# Fitting a minibinder to the strands of a MORN repeat protein

The site on this MORN repeat protein posed a mixed chemical problem. Its strands and loops displayed aromatic and aliphatic side chains among charged ones, so a binder had to cover greasy surface without leaving polar groups cut off from water and unpaired.

Target sequence: MKYSALLLLLGTFSAAVSAETLSPYNGKECQYQGEVGKSGLPEGKGTWSCRNGNRYDGAFKDGKFDGQGKYSVGSQGNIFLEPFGVYSAYFKNMTVEGNFKNNRANGKHKVSENGQLIFTVTFDKGIMKNVKLVKTKK

Starting minibinder, 88 residues: MTYLFYRRLEEDGESFRVVVIVNEKRDEETGELYLLVRVFVRKEYADSPKVRAVLDEFYDRVVEIARERGLKARVVELRGGRVVEREL

Folding the sequences together gives this model.
Amino acid sequence: MKYSALLLLLGTFSAAVSAETLSPYNGKECQYQGEVGKSGLPEGKGTWSCRNGNRYDGAFKDGKFDGQGKYSVGSQGNIFLEPFGVYSAYFKNMTVEGNFKNNRANGKHKVSENGQLIFTVTFDKGIMKNVKLVKTKK
Amino acid sequence: MTYLFYRRLEEDGESFRVVVIVNEKRDEETGELYLLVRVFVRKEYADSPKVRAVLDEFYDRVVEIARERGLKARVVELRGGRVVEREL
Repeated sequence: MKYSALLLLLGTFSAAVSAETLSPYNGKECQYQGEVGKSGLPEGKGTWSCRNGNRYDGAFKDGKFDGQGKYSVGSQGNIFLEPFGVYSAYFKNMTVEGNFKNNRANGKHKVSENGQLIFTVTFDKGIMKNVKLVKTKK
Repeated sequence: MTYLFYRRLEEDGESFRVVVIVNEKRDEETGELYLLVRVFVRKEYADSPKVRAVLDEFYDRVVEIARERGLKARVVELRGGRVVEREL
């Protein structure tokens, strides 16, 4: 009998990662749910979301968007945190997915509407440097 | 620096996009920095009242940006079947 092989197949029932809720967080109508660090700030994986439909799902560091993430702009959302500057309010009902650093979009991002890729956009510390319109049939 | 404005519209049962891309450009004669505003919309809808209303909304935002940055803005658009360049 191969003890080690059978024991390796014993699934560990991992305790669910305890999700902390910080409300309000980073906006009067916004909250955070996810992992927190020793300081009590968002650290690791989590979700920041607002009543207006704005949402970020992804990595956090020191309370800020940092790492891979997906920012969703709500239909009622017209203000967002500095990841995209004030003009990103025109991204209503769209998602912006890519790397974030220190609360700002940084590098190449996919911008989608209803699951359909519309643009690829390059950001430098939240400043849009390049836009490529993806050809669409409809 | 680049600015992007986007809206999906429907007209006569067809869905289409209105895209405005704004880039900083330098005038070759004067050396003056300005905002070049390029408009992308299917020619069938370029004069549509819905499209004109959306473009006016986008242009108002561009004018605000231009004011904040102390720059002129020049738009290149299709109007009445002709390419028109004008200052916003």

All structures and binding effects here are computed estimates that only experiments could confirm. Each mutant was made from, and compared with, the best design so far, called the reference. Edited residues always belong to the binder.

## 1. R61→E and E68→R

In the binder's first helix, R61 lay against target Y87 and Y90 and hydrogen-bonded to Y90, while E68 had no steady contact. The mutant ranked lower. It had no reliable bound structure, and the effects of the two charge reversals could not be separated.

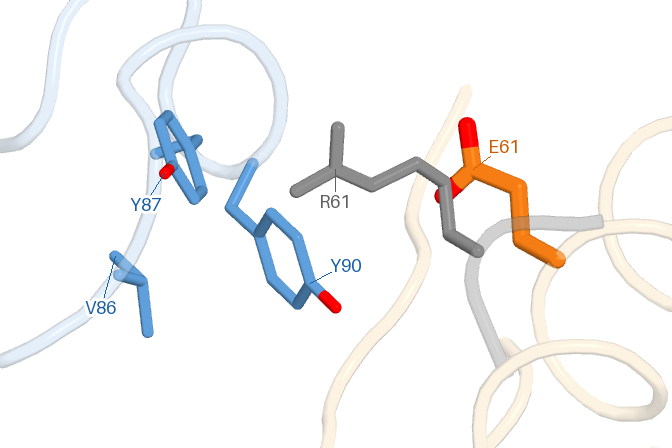
R61→E, with the old side chain in gray, the new one in orange, and target V86, Y87 and Y90 in blue. Each close-up shows one of several predicted models, with close polar atoms joined by dashes; the description keeps to bonds found in a majority of the models.

## 2. Y6→V and E68→V

Y6, on the first strand, touched target M94, E113, I118 and F119 and hydrogen-bonded to E113; E68 lacked a regular partner. This pair was computed to be unfavorable, with no dependable pose. Valine has neither tyrosine's reach nor its hydroxyl, which may account for the loss.

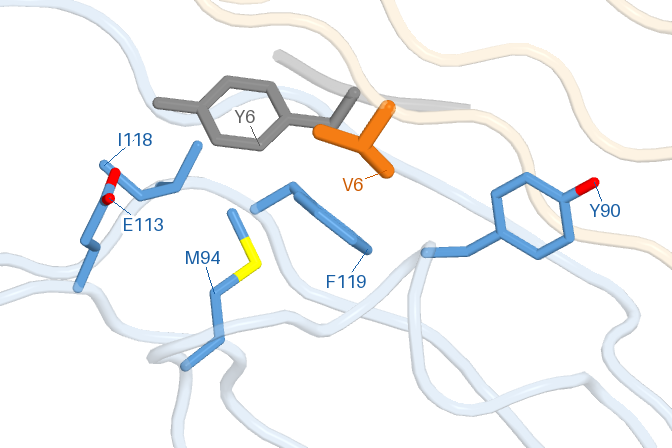
Y6→V among target Y90, M94, E113, I118 and F119.

## 3. Y3→I and F5→V

Two first-strand rings met target tyrosines, Y3 resting on Y87 and F5 on Y90. Replacing both lowered the ranking and left the binder's placement uncertain. Small branched side chains probably covered those tyrosines less well than flat rings did.

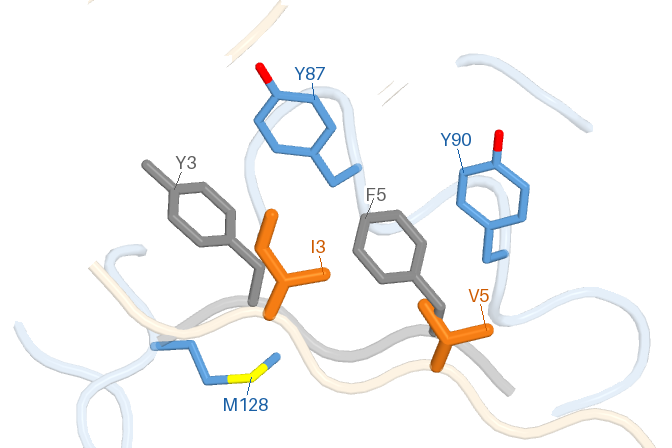
Y3→I and F5→V, overlaid on the reference pose, with target Y87, Y90 and M128.

## 4. M1→I and V19→A

The terminal M1 only grazed target I127 and M128, whereas V19, on the second strand, sat against target F119 and L133. The result was computed to be unfavorable, and no clear pose emerged. Alanine may have left a hydrophobic gap, though the terminal edit could also have contributed.

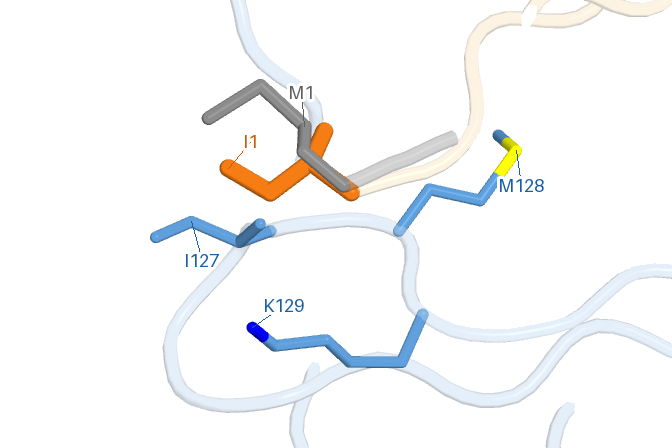
M1→I, overlaid on the reference pose, near target I127, M128 and K129.

## 5. R8→H and R61→I

R8, on the first strand, formed a salt bridge with target E113, and R61 contacted target Y87 and Y90. The mutant ranked below the reference and could not be placed reliably. Histidine is short and mostly neutral, and isoleucine's side chain cannot hydrogen-bond, so polar links at both positions were plausibly lost.

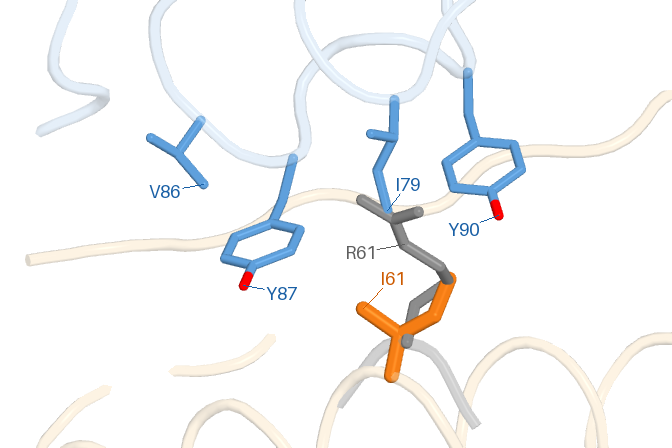
R61→I beside target I79, V86, Y87 and Y90.

## 6. F5→Q and R17→K

F5 leaned on target Y90, and R17, on the second strand, on target I118. Together the edits were computed to be unfavorable. No trustworthy complex was available, but since lysine kept the charge, removal of the ring was a reasonable suspect, as in mutant 3.

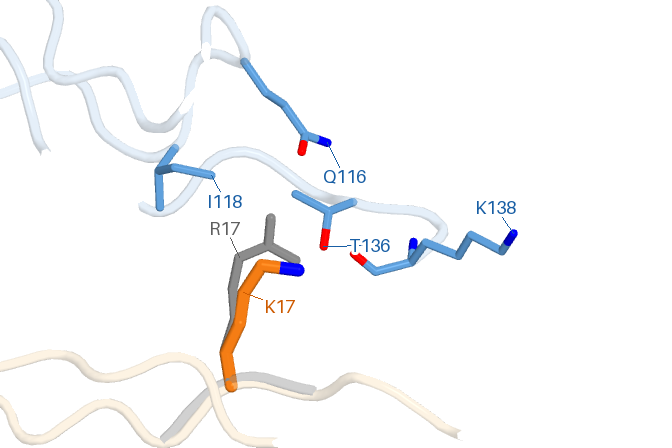
R17→K, overlaid on the reference pose, with target Q116, I118, T136 and K138.

## 7. L4→K and F58→I

L4, on the first strand, nestled among target F91, F119, M128 and V131, while the helix residue F58 met target Y90. A lower ranking followed, with no settled binding mode. Putting a charge in such oily surroundings was probably costly, and losing the helix ring may have added to that.

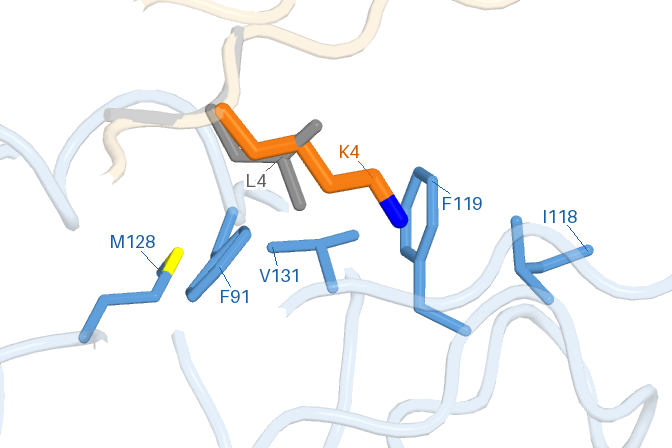
L4→K, overlaid on the reference pose, among target F91, F119, M128 and V131.

## 8. T2→R and Y6→F

On the first strand, T2 touched target M128, and Y6 combined broad packing with its hydrogen bond to target E113. This combination was computed to be unfavorable, and its geometry was uncertain. Phenylalanine keeps the ring but not the hydroxyl, so the hydrogen bond may have mattered; the new arginine could equally have been responsible.

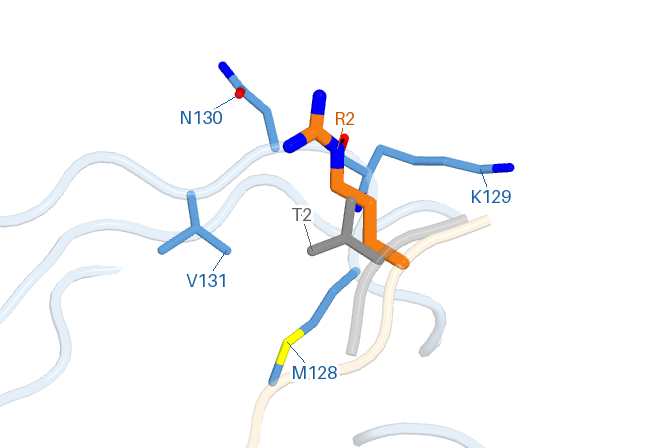
T2→R near target M128, K129, N130 and V131.

## 9. R8→L and R61→K

R8 paired with target E113, and R61 lay along target Y87 and Y90. Exchanging both arginines gave a mutant that ranked lower and lacked a convincing pose. Leucine cannot form a salt bridge, which suggested the same weakness as in mutant 5, although position 61 had changed both times.

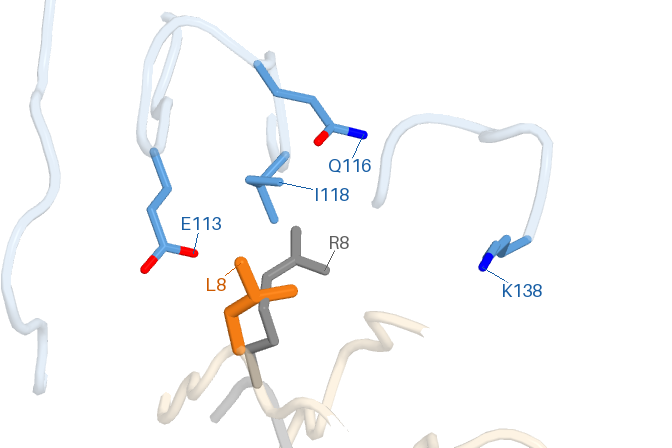
R8→L with target E113, Q116, I118 and K138.

## 10. Y3→K and V19→M

Y3 contacted target Y87, and V19 contacted target F119 and L133. The edits were computed to be unfavorable, and new contacts could not be assigned. Lysine may have been a poor substitute for the ring, or methionine too long for valine's space.

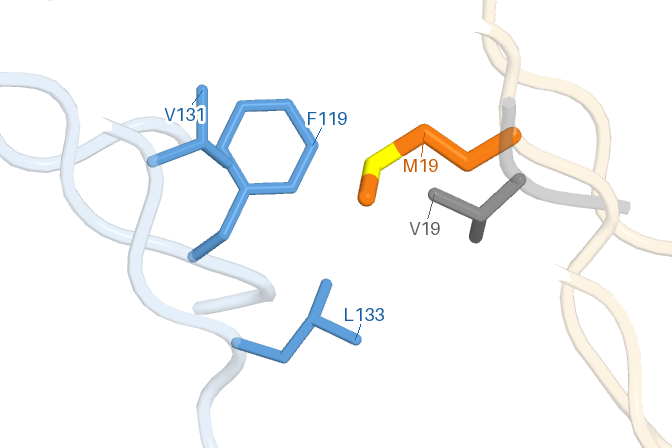
V19→M beside target F119, V131 and L133.

## 11. R17→L and G80→R

R17 rested on target I118, while G80 lay in a loop with no lasting target contact. The mutant ranked lower, without a reliable structure to explain why. Leucine is chemically suited to an isoleucine neighbor, and glycine permits unusual backbone angles, so the cost may have arisen in the loop.

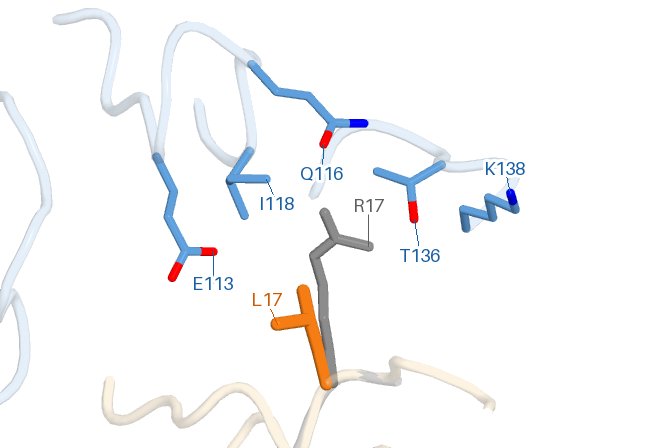
R17→L, overlaid on the reference pose, with target E113, Q116, I118, T136 and K138.

## 12. M1→L and T2→L

M1 brushed target I127 and M128, and T2 lay against M128. The ranking was essentially unchanged, and the starting design remained the reference. L1 made slight contact with target Y87, and L2 touched target M128 and V131. This end apparently tolerated leucines without profiting from them.

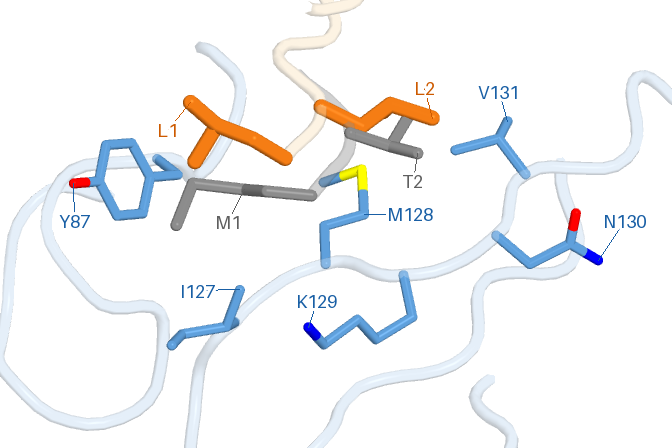
M1→L and T2→L with target Y87, I127, M128 and V131.

## 13. R17→L and R61→E

R17 touched target I118; R61 touched target Y87 and Y90 and hydrogen-bonded to the latter. This mutant ranked far higher and became the reference, carrying both edits forward.

L17 reached target L133 as well as I118, probably suiting that nonpolar patch better than a charged residue. E61 kept both packing and a hydrogen bond with target Y90, whose hydroxyl can donate to a carboxylate. The binder also shifted: M1 met target F80, and T2 gained contact with target V86 and a backbone-to-backbone hydrogen bond with target G85, while L4 left target F91, F119 and V131.

Each edit had appeared in a lower-ranking mutant (1 and 11). Either their earlier partners were harmful or these two worked jointly, so neither could take the credit alone.

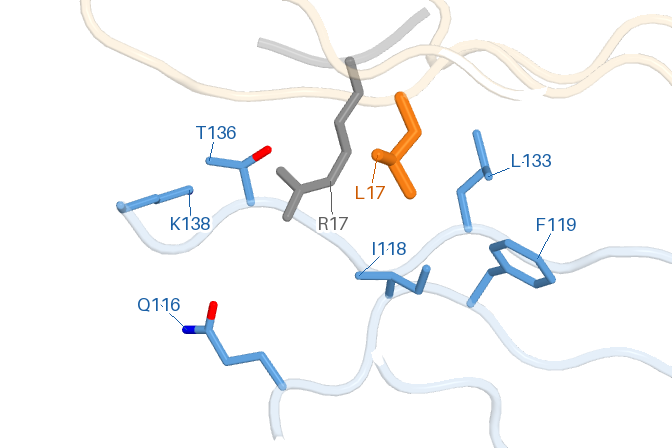
R17→L among target Q116, I118, F119 and L133.

## 14. Y6→I and S15→Q

In the new reference, Y6 touched target M94, I118 and F119 and hydrogen-bonded to target E113. S15, on the second strand, made a backbone hydrogen bond to target T136. The pair was computed to be strongly unfavorable, with no credible pose. Backbone bonds can often survive a side-chain swap, so losing the tyrosine seemed the likelier cause.

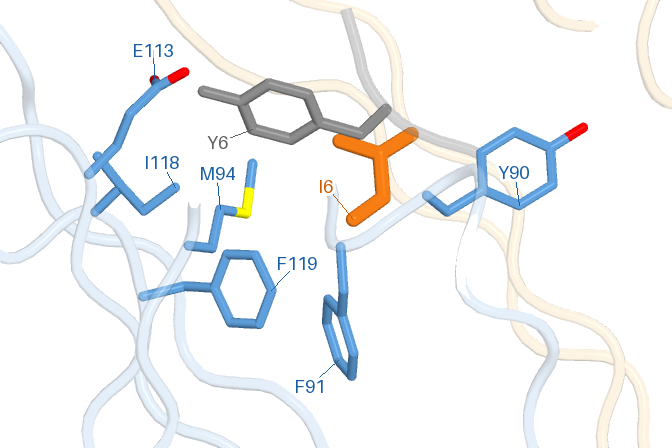
Y6→I with target M94, E113, I118 and F119.

## 15. L17→I and I21→L

Along the second strand, L17 met target I118 and L133, and I21 met target M128 and V131. Swapping these isomers raised the ranking, and the mutant became the reference.

I17 added target F119 to its neighbors, while L21 kept the same partners. Elsewhere, binder L4 gained a backbone-to-backbone hydrogen bond with target Y87, binder R42 reached target L133, and T2 lost its contact with target V86. With size and charge unchanged, branching at one or both positions presumably improved the fit.

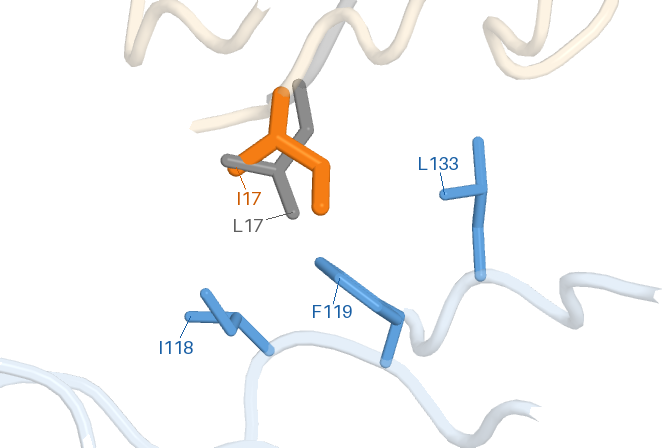
L17→I beside target I118, F119 and L133.

## 16. R8→F and R38→Q

R8 still formed its salt bridge with target E113, and R38, on the third strand, hydrogen-bonded to the backbone of target K129. The mutant ranked far lower, and its position on the target was unresolved. Phenylalanine cannot pair with a carboxylate as arginine does, and glutamine may have been too short to reach the backbone.

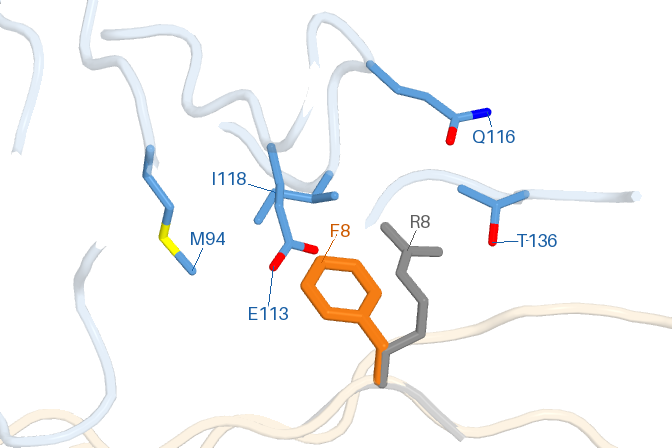
R8→F, overlaid on the reference pose, near target M94, E113, Q116 and I118.

## 17. T2→R and F40→Y

The backbone of T2 hydrogen-bonded to those of target G85 and Y87, and F40, on the third strand, covered target V131 and L133. These edits were computed to be highly unfavorable.

The pose shifted. R2 lay against target V86 and I127 and kept the bond to Y87 but not to G85, while Y40 retained the old ring's partners. Arginine may have disturbed the strand pairing, though a cost from the added hydroxyl could not be excluded.

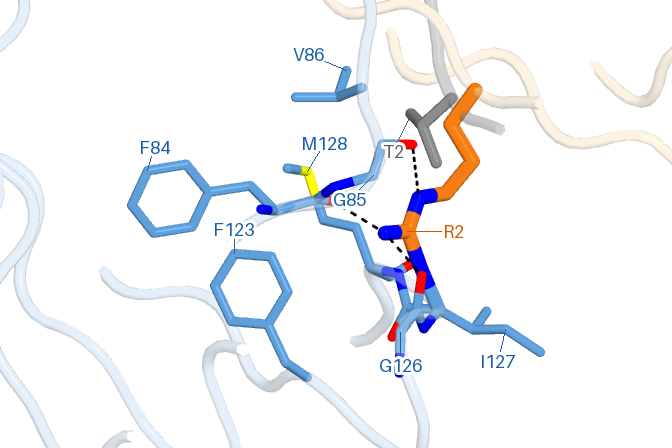
T2→R with target G85, V86, I127 and M128.

## The resulting design

Mutant 15 was the best overall. It carried R17→I, I21→L and R61→E, ranked far higher than the start, and had a confidently predicted interface.

Final sequence: MTYLFYRRLEEDGESFIVVVLVNEKRDEETGELYLLVRVFVRKEYADSPKVRAVLDEFYDEVVEIARERGLKARVVELRGGRVVEREL

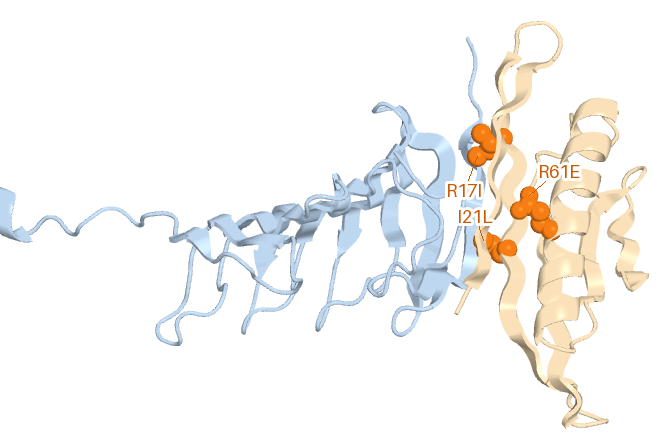
The final complex, with the target pale blue, the binder pale orange, and side chains that differ from the start as orange spheres.

## What this target wants from a binder

The predictions favored a hydrophobic second strand of closely fitting shape: I17, V19 and L21 across target I118, F119, M128, V131 and L133, with F40 alongside. They also favored backbone pairing of binder positions 2 and 4 with target G85 and Y87, and a nonpolar side chain at 4. Rings at binder positions 3, 5 and 58 met target Y87 and Y90.

The favored polar residues had specific partners: Y6 and R8 with target E113, R38 with the backbone of target K129, and E61 with target Y90, the last when position 17 was aliphatic.

Because edits came in pairs, single-position lessons remain inferences. With that caution, the predictions argued against removing the first strand's aromatic rings, replacing Y6 or R8, resizing V19, or placing a positive charge at positions 2 to 4.